# Designing a nanobody against a HicA family toxin

The target was a bacterial addiction module toxin of the HicA family.

Target sequence: MGRVGPLSSKEIELILTSKGFSLARQKGSHRVFRNNNGNIVVVPQSKSIPPGTIASIIRQSNLPRSLFESPQP

Starting nanobody, numbered sequentially along the chain: QVQLQESGGGSVQAGGSLRLSCVASGSTSDIFFMDWYRQAPGKQRELVAGIDSDGTAIYGDFVKGRFTISRDNAKNTVYLQMDSLKPEDTAVYYCAAYELSDDGYIRTYWGHGTQVTVSS

Co-folded model of the target and the binder:
Amino acid sequence: MGRVGPLSSKEIELILTSKGFSLARQKGSHRVFRNNNGNIVVVPQSKSIPPGTIASIIRQSNLPRSLFESPQP
Amino acid sequence: QVQLQESGGGSVQAGGSLRLSCVASGSTSDIFFMDWYRQAPGKQRELVAGIDSDGTAIYGDFVKGRFTISRDNAKNTVYLQMDSLKPEDTAVYYCAAYELSDDGYIRTYWGHGTQVTVSS
Repeated sequence: MGRVGPLSSKEIELILTSKGFSLARQKGSHRVFRNNNGNIVVVPQSKSIPPGTIASIIRQSNLPRSLFESPQP
Repeated sequence: QVQLQESGGGSVQAGGSLRLSCVASGSTSDIFFMDWYRQAPGKQRELVAGIDSDGTAIYGDFVKGRFTISRDNAKNTVYLQMDSLKPEDTAVYYCAAYELSDDGYIRTYWGHGTQVTVSS
């Protein structure tokens, strides 16, 4: 069981772009990413995004949770 | 608030062409992306094409160059040119538009849909 730990918005955006998402819009402190399947993901700009917000991003992206996890010690 | 109106649907023979239009009205300045989706009976809705405010387009994998999305910013209108139509393209086609709120939520607007029927 992996943890969804805090990640920076930059780390999250790298995961998204590696999986076919592109930046579609930026408004204030939010960036919107879009893939070719119709998924739209809003990423708040932060050095540390909490696990609850990452869970929402996973749901929006329809990507496997494991991409955002670290291994358990 | 945004309203979307589709037009241009109808019946054609396989191999034919149709051009769909979607006119956006209302407070459209915050719309960042407009899409065409389709839904055939008994199937899930699927992305056909999308276009951002800069004119950059994305396409669903099944399109394979047969459809072209474009926009006319002066008319607040998005078009879907559908060529080489197949019976499998038979569906209701929906226009969607997306607005990003100041608090980071996406508001989605949908049109009423327009029927496309392709007979063999």

All structures and binding effects described here came from computation rather than measurement.

## Round 1: Phe33Gln

Phe33Gln, in the nanobody's CDR1, ranked about level with the starting design. Phenylalanine had packed against the target's Ala24 and Arg34, while glutamine kept only the Arg34 contact. Neither the aromatic ring nor its contact with Ala24 seemed essential, and the starting design remained the running best.

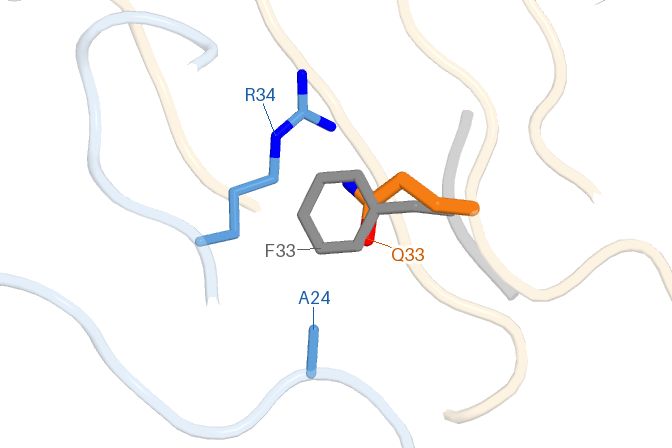
Phe33Gln beside the target's Ala24 and Arg34, with the old side chain in gray, the new one in orange and target residues in blue. Each close-up shows one of several predicted models, with close polar atoms joined by dashes; the text goes by what most predictions agree on, which may be fewer bonds.

## Round 2: Leu100Phe

Leu100Phe, in CDR3, left the ranking essentially unchanged and was not kept. Leucine had rested against the target's Lys27, Val32 and Val42, with a backbone hydrogen bond to Lys27. Phenylalanine preserved the packing and also reached His30, but lost the hydrogen bond. The gain and loss may have cancelled, or neither mattered much.

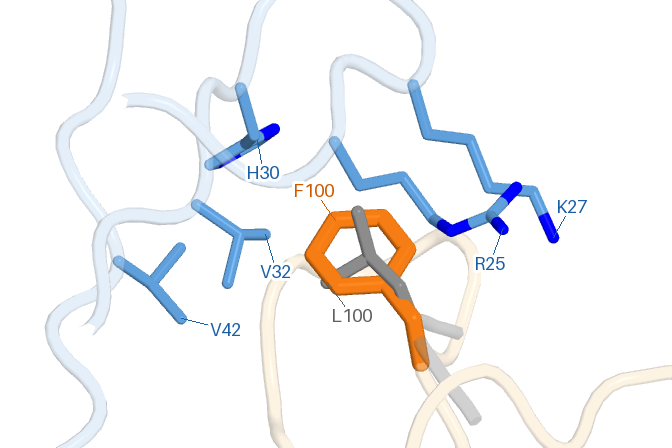
Leu100Phe among the target's Lys27, His30, Val32 and Val42.

## Round 3: Asp103His

With Asp103His, also in CDR3, the design ranked about the same, so aspartate stayed. Both side chains only grazed the target's His30, which probably explained why removing the negative charge made so little difference.

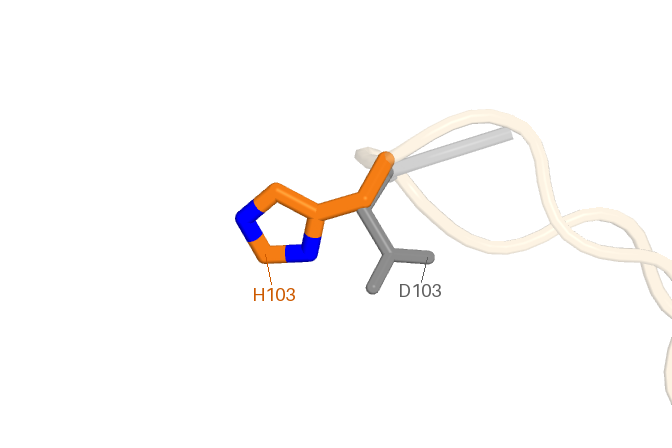
Asp103His, with no target residue near enough to be drawn.

## Round 4: Leu100Met

Leu100Met ranked on a par with the running best and was set aside. The flexible methionine lay against the target's His30, giving up leucine's hydrogen bond to Lys27 and its packing on Lys27, Val32 and Val42. Together with round 2, this suggested that the position tolerated different large hydrophobic residues without depending on any particular contact.

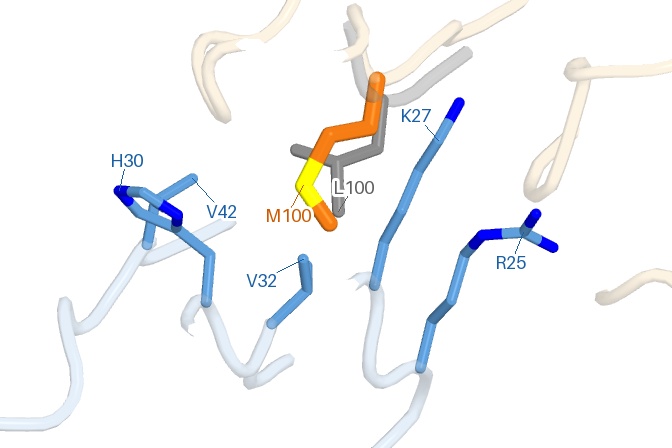
Leu100Met near the target's Lys27, His30, Val32 and Val42.

## Round 5: Ile106Phe

The CDR3 change Ile106Phe made no real difference to the ranking, and isoleucine was retained. Both residues covered the target's Ile40 and Val42. This nonpolar strand surface apparently accepted an aromatic ring as readily as a branched chain, with no reward for the extra bulk.

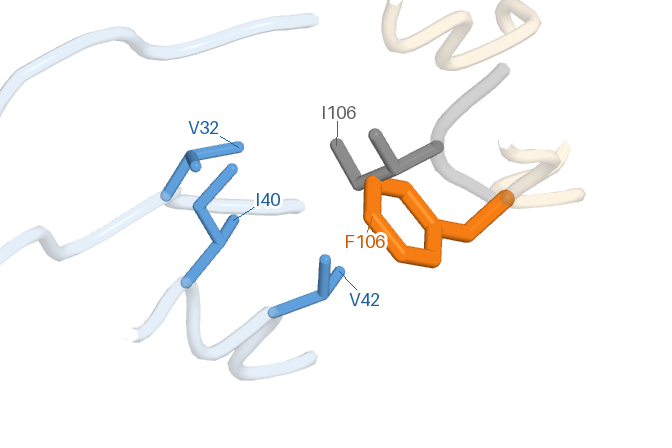
Ile106Phe facing the target's Val32, Ile40 and Val42.

## Round 6: Phe32Ser

Phe32Ser, in CDR1, ranked lower and was dropped. Phenylalanine had lain against the target's Arg25 and Val32. With serine, the complex could not be modelled reliably, so no new contacts could be assigned. A small polar residue presumably could not replace a ring that covered both a valine and part of a long arginine side chain.

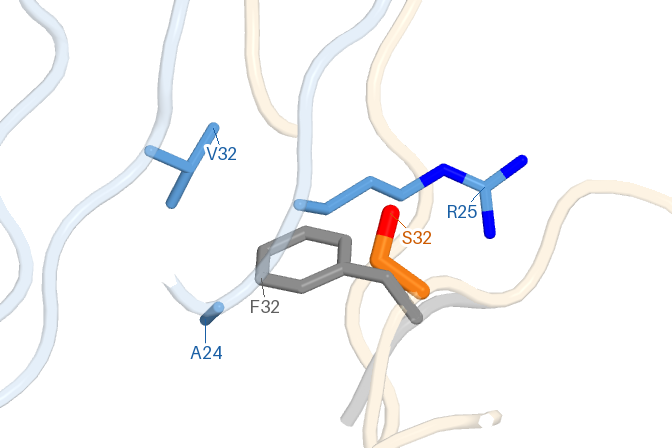
Phe32Ser by the target's Ala24, Arg25 and Val32.

## Round 7: Asp52Asn

Asp52Asn, in CDR2, ranked higher and became the running best. Aspartate had made no lasting contact with the target, whereas asparagine formed a hydrogen bond to the backbone of its Ala24. The two residues have nearly the same shape, but asparagine is neutral and can donate a hydrogen bond. Either property could have accounted for the gain.

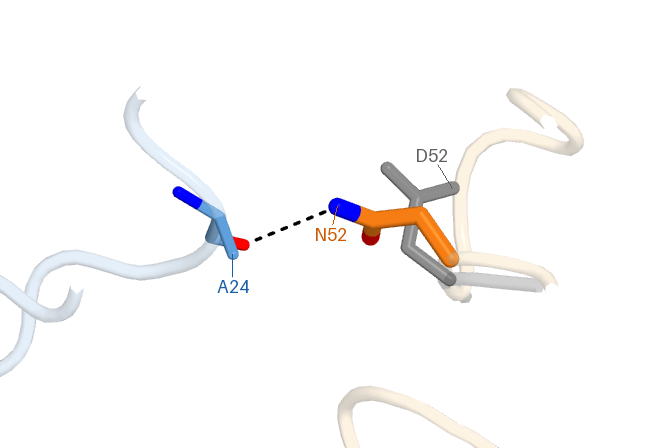
Asp52Asn next to the target's Ala24.

## Round 8: Phe33Leu

Adding Phe33Leu produced a higher-ranking design, which was carried forward with both changes. Like glutamine earlier, leucine kept the packing on the target's Arg34 and let go of Ala24. Elsewhere, the nanobody's framework engaged a target loop: Leu47 gained contact with Gly38, and Asp61 formed a hydrogen bond to Asn36. The bond from Asn52 to Ala24 disappeared, so it was not required for a high rank.

A compact nonpolar side chain may have let the nanobody settle better against Arg34 and the adjoining loop. Glutamine had been tested before Asp52Asn, however, so the two replacements were not strictly comparable.

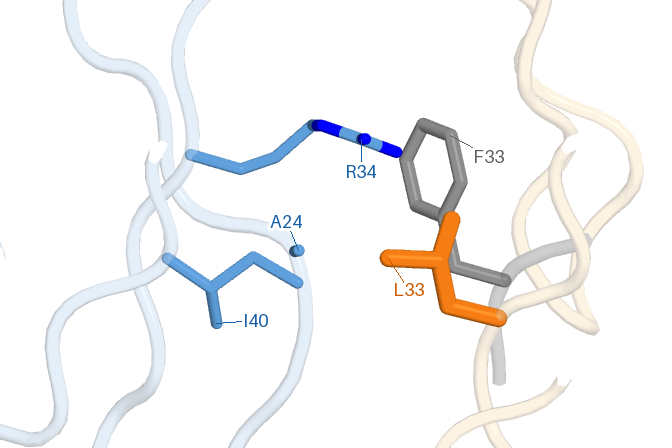
Phe33Leu with the target's Ala24, Arg34 and Ile40.

## Round 9: Phe32Trp

Phe32Trp ranked alongside the running best and was not adopted. Tryptophan covered the target's Ala24, Arg25 and Val32, just as phenylalanine did in the running best. The nanobody's Leu47 and Asp61 lost their contacts with Asn36, and its Ile106 left Val32, at no evident net cost. Set against the serine result, this suggested that the site favored a large hydrophobic side chain and that phenylalanine was large enough.

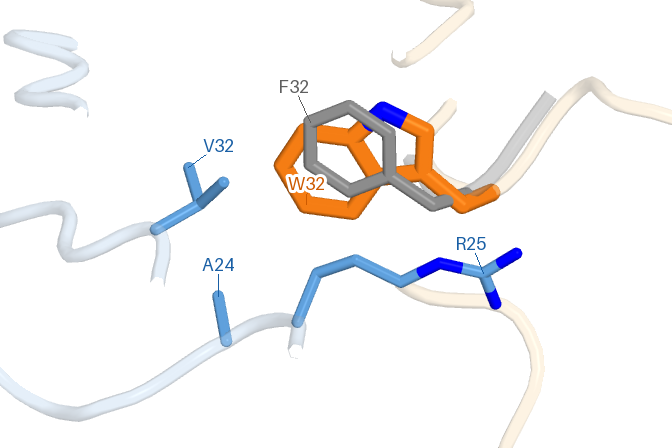
Phe32Trp against the target's Ala24, Arg25 and Val32.

## Round 10: Gly104Asp

The design ranked lower with Gly104Asp, so glycine stayed in CDR3. It had only brushed the target's His30 and Val42. Aspartate packed against His30 and formed a hydrogen bond with it, while the nanobody's Leu100 lost its backbone bond to Lys27. That bond had been lost harmlessly in rounds 2 and 4, so the contacts alone did not explain the decline. The loop may have needed glycine's flexibility, or the added charge may have been costly to bury.

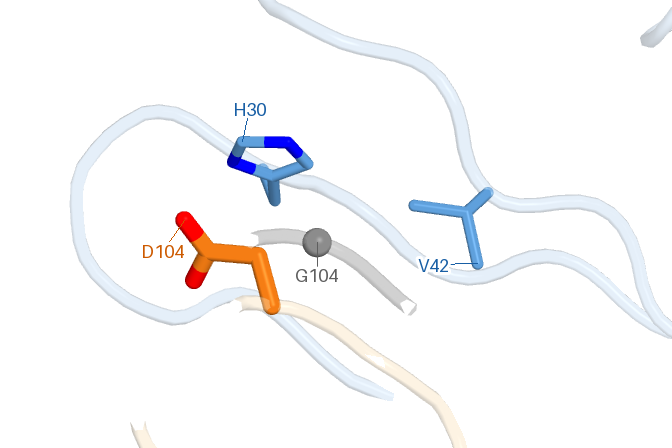
Gly104Asp near the target's His30 and Val42.

## Round 11: Tyr59Ala

Tyr59Ala, in CDR2, ranked neither higher nor lower to any meaningful degree, and tyrosine was kept. Both residues made only marginal contact with the target's Asn36, although the nanobody's Asp61 lost its hydrogen bond to that residue. The tyrosine ring appeared to contribute little to predicted binding.

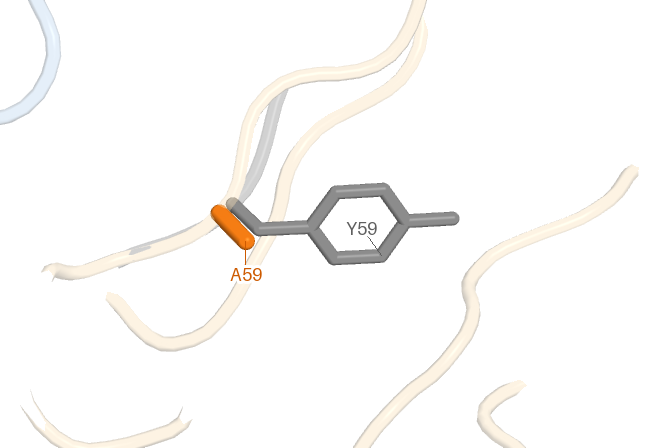
Tyr59Ala, with no target residue within drawing range.

## Round 12: Ile106Ala

Ile106Ala ranked far lower and was discarded. In the running best, isoleucine sat against the target's Val32 and Val42, but alanine scarcely reached Val42. The nanobody's Leu33 picked up a contact with Ile40, and its Asp61 lost the bond to Asn36. Since phenylalanine had been tolerated here, the likeliest cause was that a lone methyl group left the hydrophobic patch poorly covered.

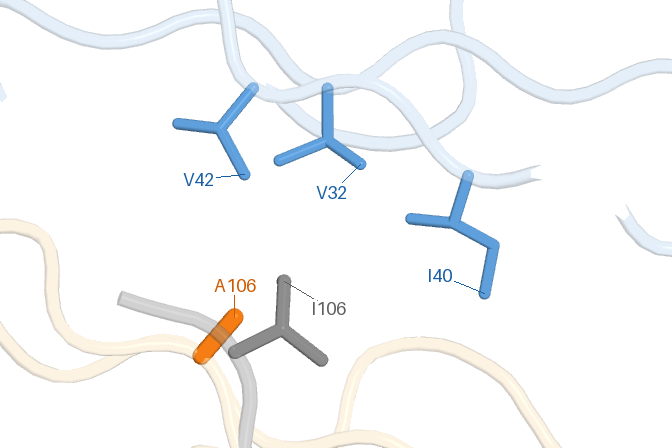
Ile106Ala opposite the target's Val32, Ile40 and Val42.

## Round 13: Leu33Gly

A lower rank followed Leu33Gly, and leucine remained. Its packing on the target's Arg34 dwindled to a glancing contact with glycine. The nanobody's Ile58 also came away from Arg34, and its Asp61 from Asn36, and a new hydrogen bond from Asn52 to Arg34 did not make up the difference. Phenylalanine, glutamine and leucine had all packed against this arginine, so position 33 seemed to need a side chain long enough to reach it.

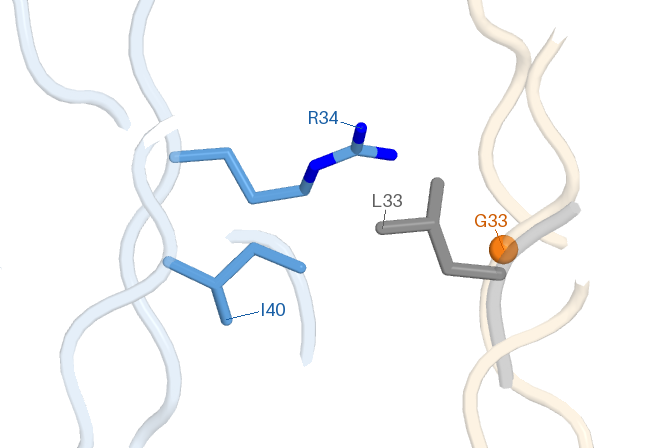
Leu33Gly alongside the target's Arg34 and Ile40.

## Round 14: Gly50Thr

Gly50Thr, in CDR2, ranked lower than the running best and was not retained. Threonine, like glycine, hardly met the target's Arg34. The nanobody's Asn52 regained its bond to the Ala24 backbone, but its Ile58 stopped packing on Arg34. The branched side chain may have crowded its neighbors and disturbed their fit around the arginine.

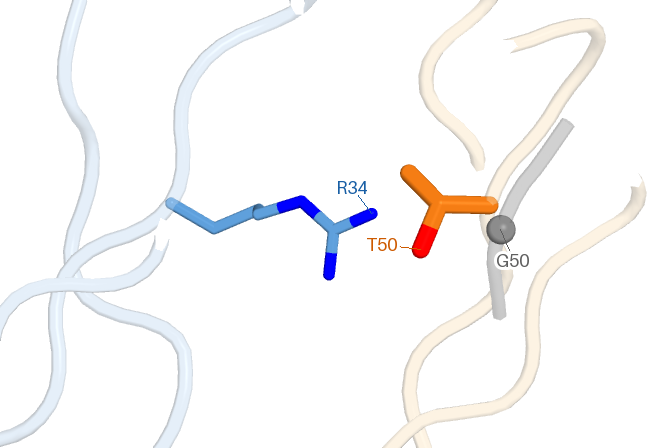
Gly50Thr near the target's Arg34.

## Round 15: Ile58Val

With Ile58Val, in CDR2, the design ranked higher and took over as the running best. Valine kept isoleucine's packing on the target's Arg34 and Asn36, and the neighboring Tyr59 of the nanobody gained a backbone hydrogen bond to Asn36. Trimming the side chain by one carbon plausibly let the main chain approach the target loop closely enough to form that bond.

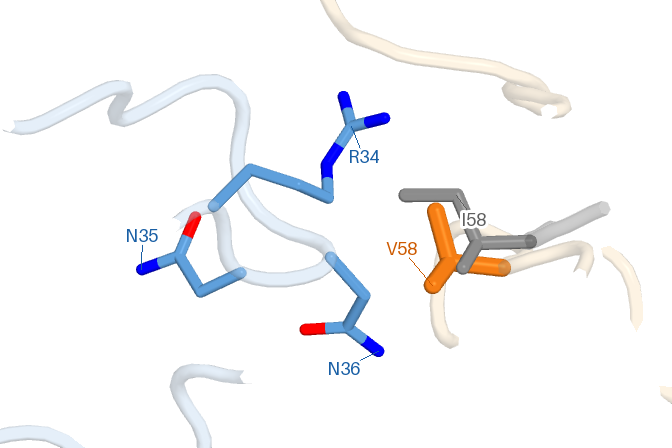
Ile58Val beside the target's Arg34, Asn35 and Asn36.

## Round 16: Ser53Arg

The ranking barely moved with Ser53Arg, and serine stayed in CDR2. It had made no consistent contact with the target, while arginine brought a positive charge close to the target's Arg25. Like charges repel, but a flexible side chain at the edge of the interface could probably remain solvated enough to soften the penalty.

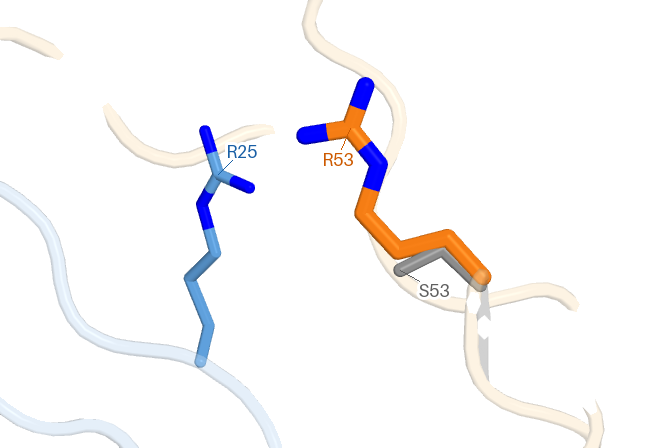
Ser53Arg near the target's Arg25.

## The final design

The best design overall came from round 15 and carried Phe33Leu, Asp52Asn and Ile58Val. It ranked far higher than the starting nanobody, and its interface was predicted with confidence.

Final sequence: QVQLQESGGGSVQAGGSLRLSCVASGSTSDIFLMDWYRQAPGKQRELVAGINSDGTAVYGDFVKGRFTISRDNAKNTVYLQMDSLKPEDTAVYYCAAYELSDDGYIRTYWGHGTQVTVSS

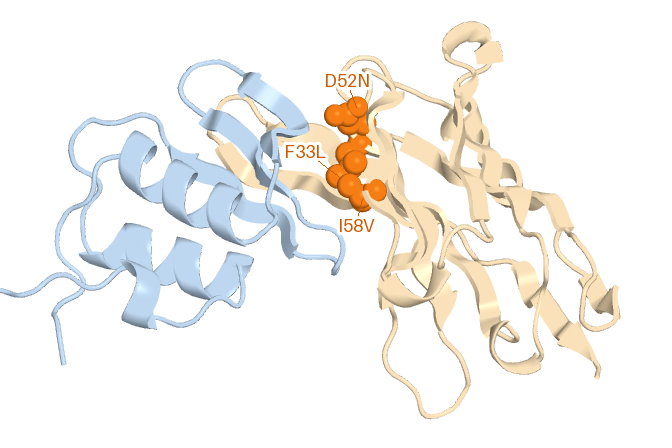
The final complex, with the target in pale blue, the nanobody in pale orange and the side chains that differ from the start as orange spheres.

## What this target wants from a binder

The predictions favored large hydrophobic side chains at nanobody positions 32 and 106. Phenylalanine or tryptophan at 32 covered the target's Ala24, Arg25 and Val32, while isoleucine or phenylalanine at 106 covered the patch around Ile40 and Val42. Position 100 was forgiving, accepting leucine, phenylalanine or methionine.

Around the target's Arg34 and Asn36, the predictions favored moderate size: leucine at nanobody position 33, valine at 58 and glycine at 50. Asparagine was preferred to aspartate at 52, although it made no steady contact in the final model. The nanobody's Asp35 and Asp102 formed salt bridges with Arg34 and Lys27, its Tyr98 rested on Ile40, and its Leu47 lay along the loop from Asn36 to Gly38. These residues were never varied, so their importance remained untested.

The changes to avoid, by the same predictions, were shrinking position 32, 33 or 106 to a very small residue and replacing the glycines at 50 and 104 with threonine and aspartate, respectively. Changes at the peripheral positions 53 and 103, or removal of the ring at 59, offered no gain. New hydrogen bonds appeared in both higher- and lower-ranking designs, so the predictions favored them only where the surrounding fit was preserved.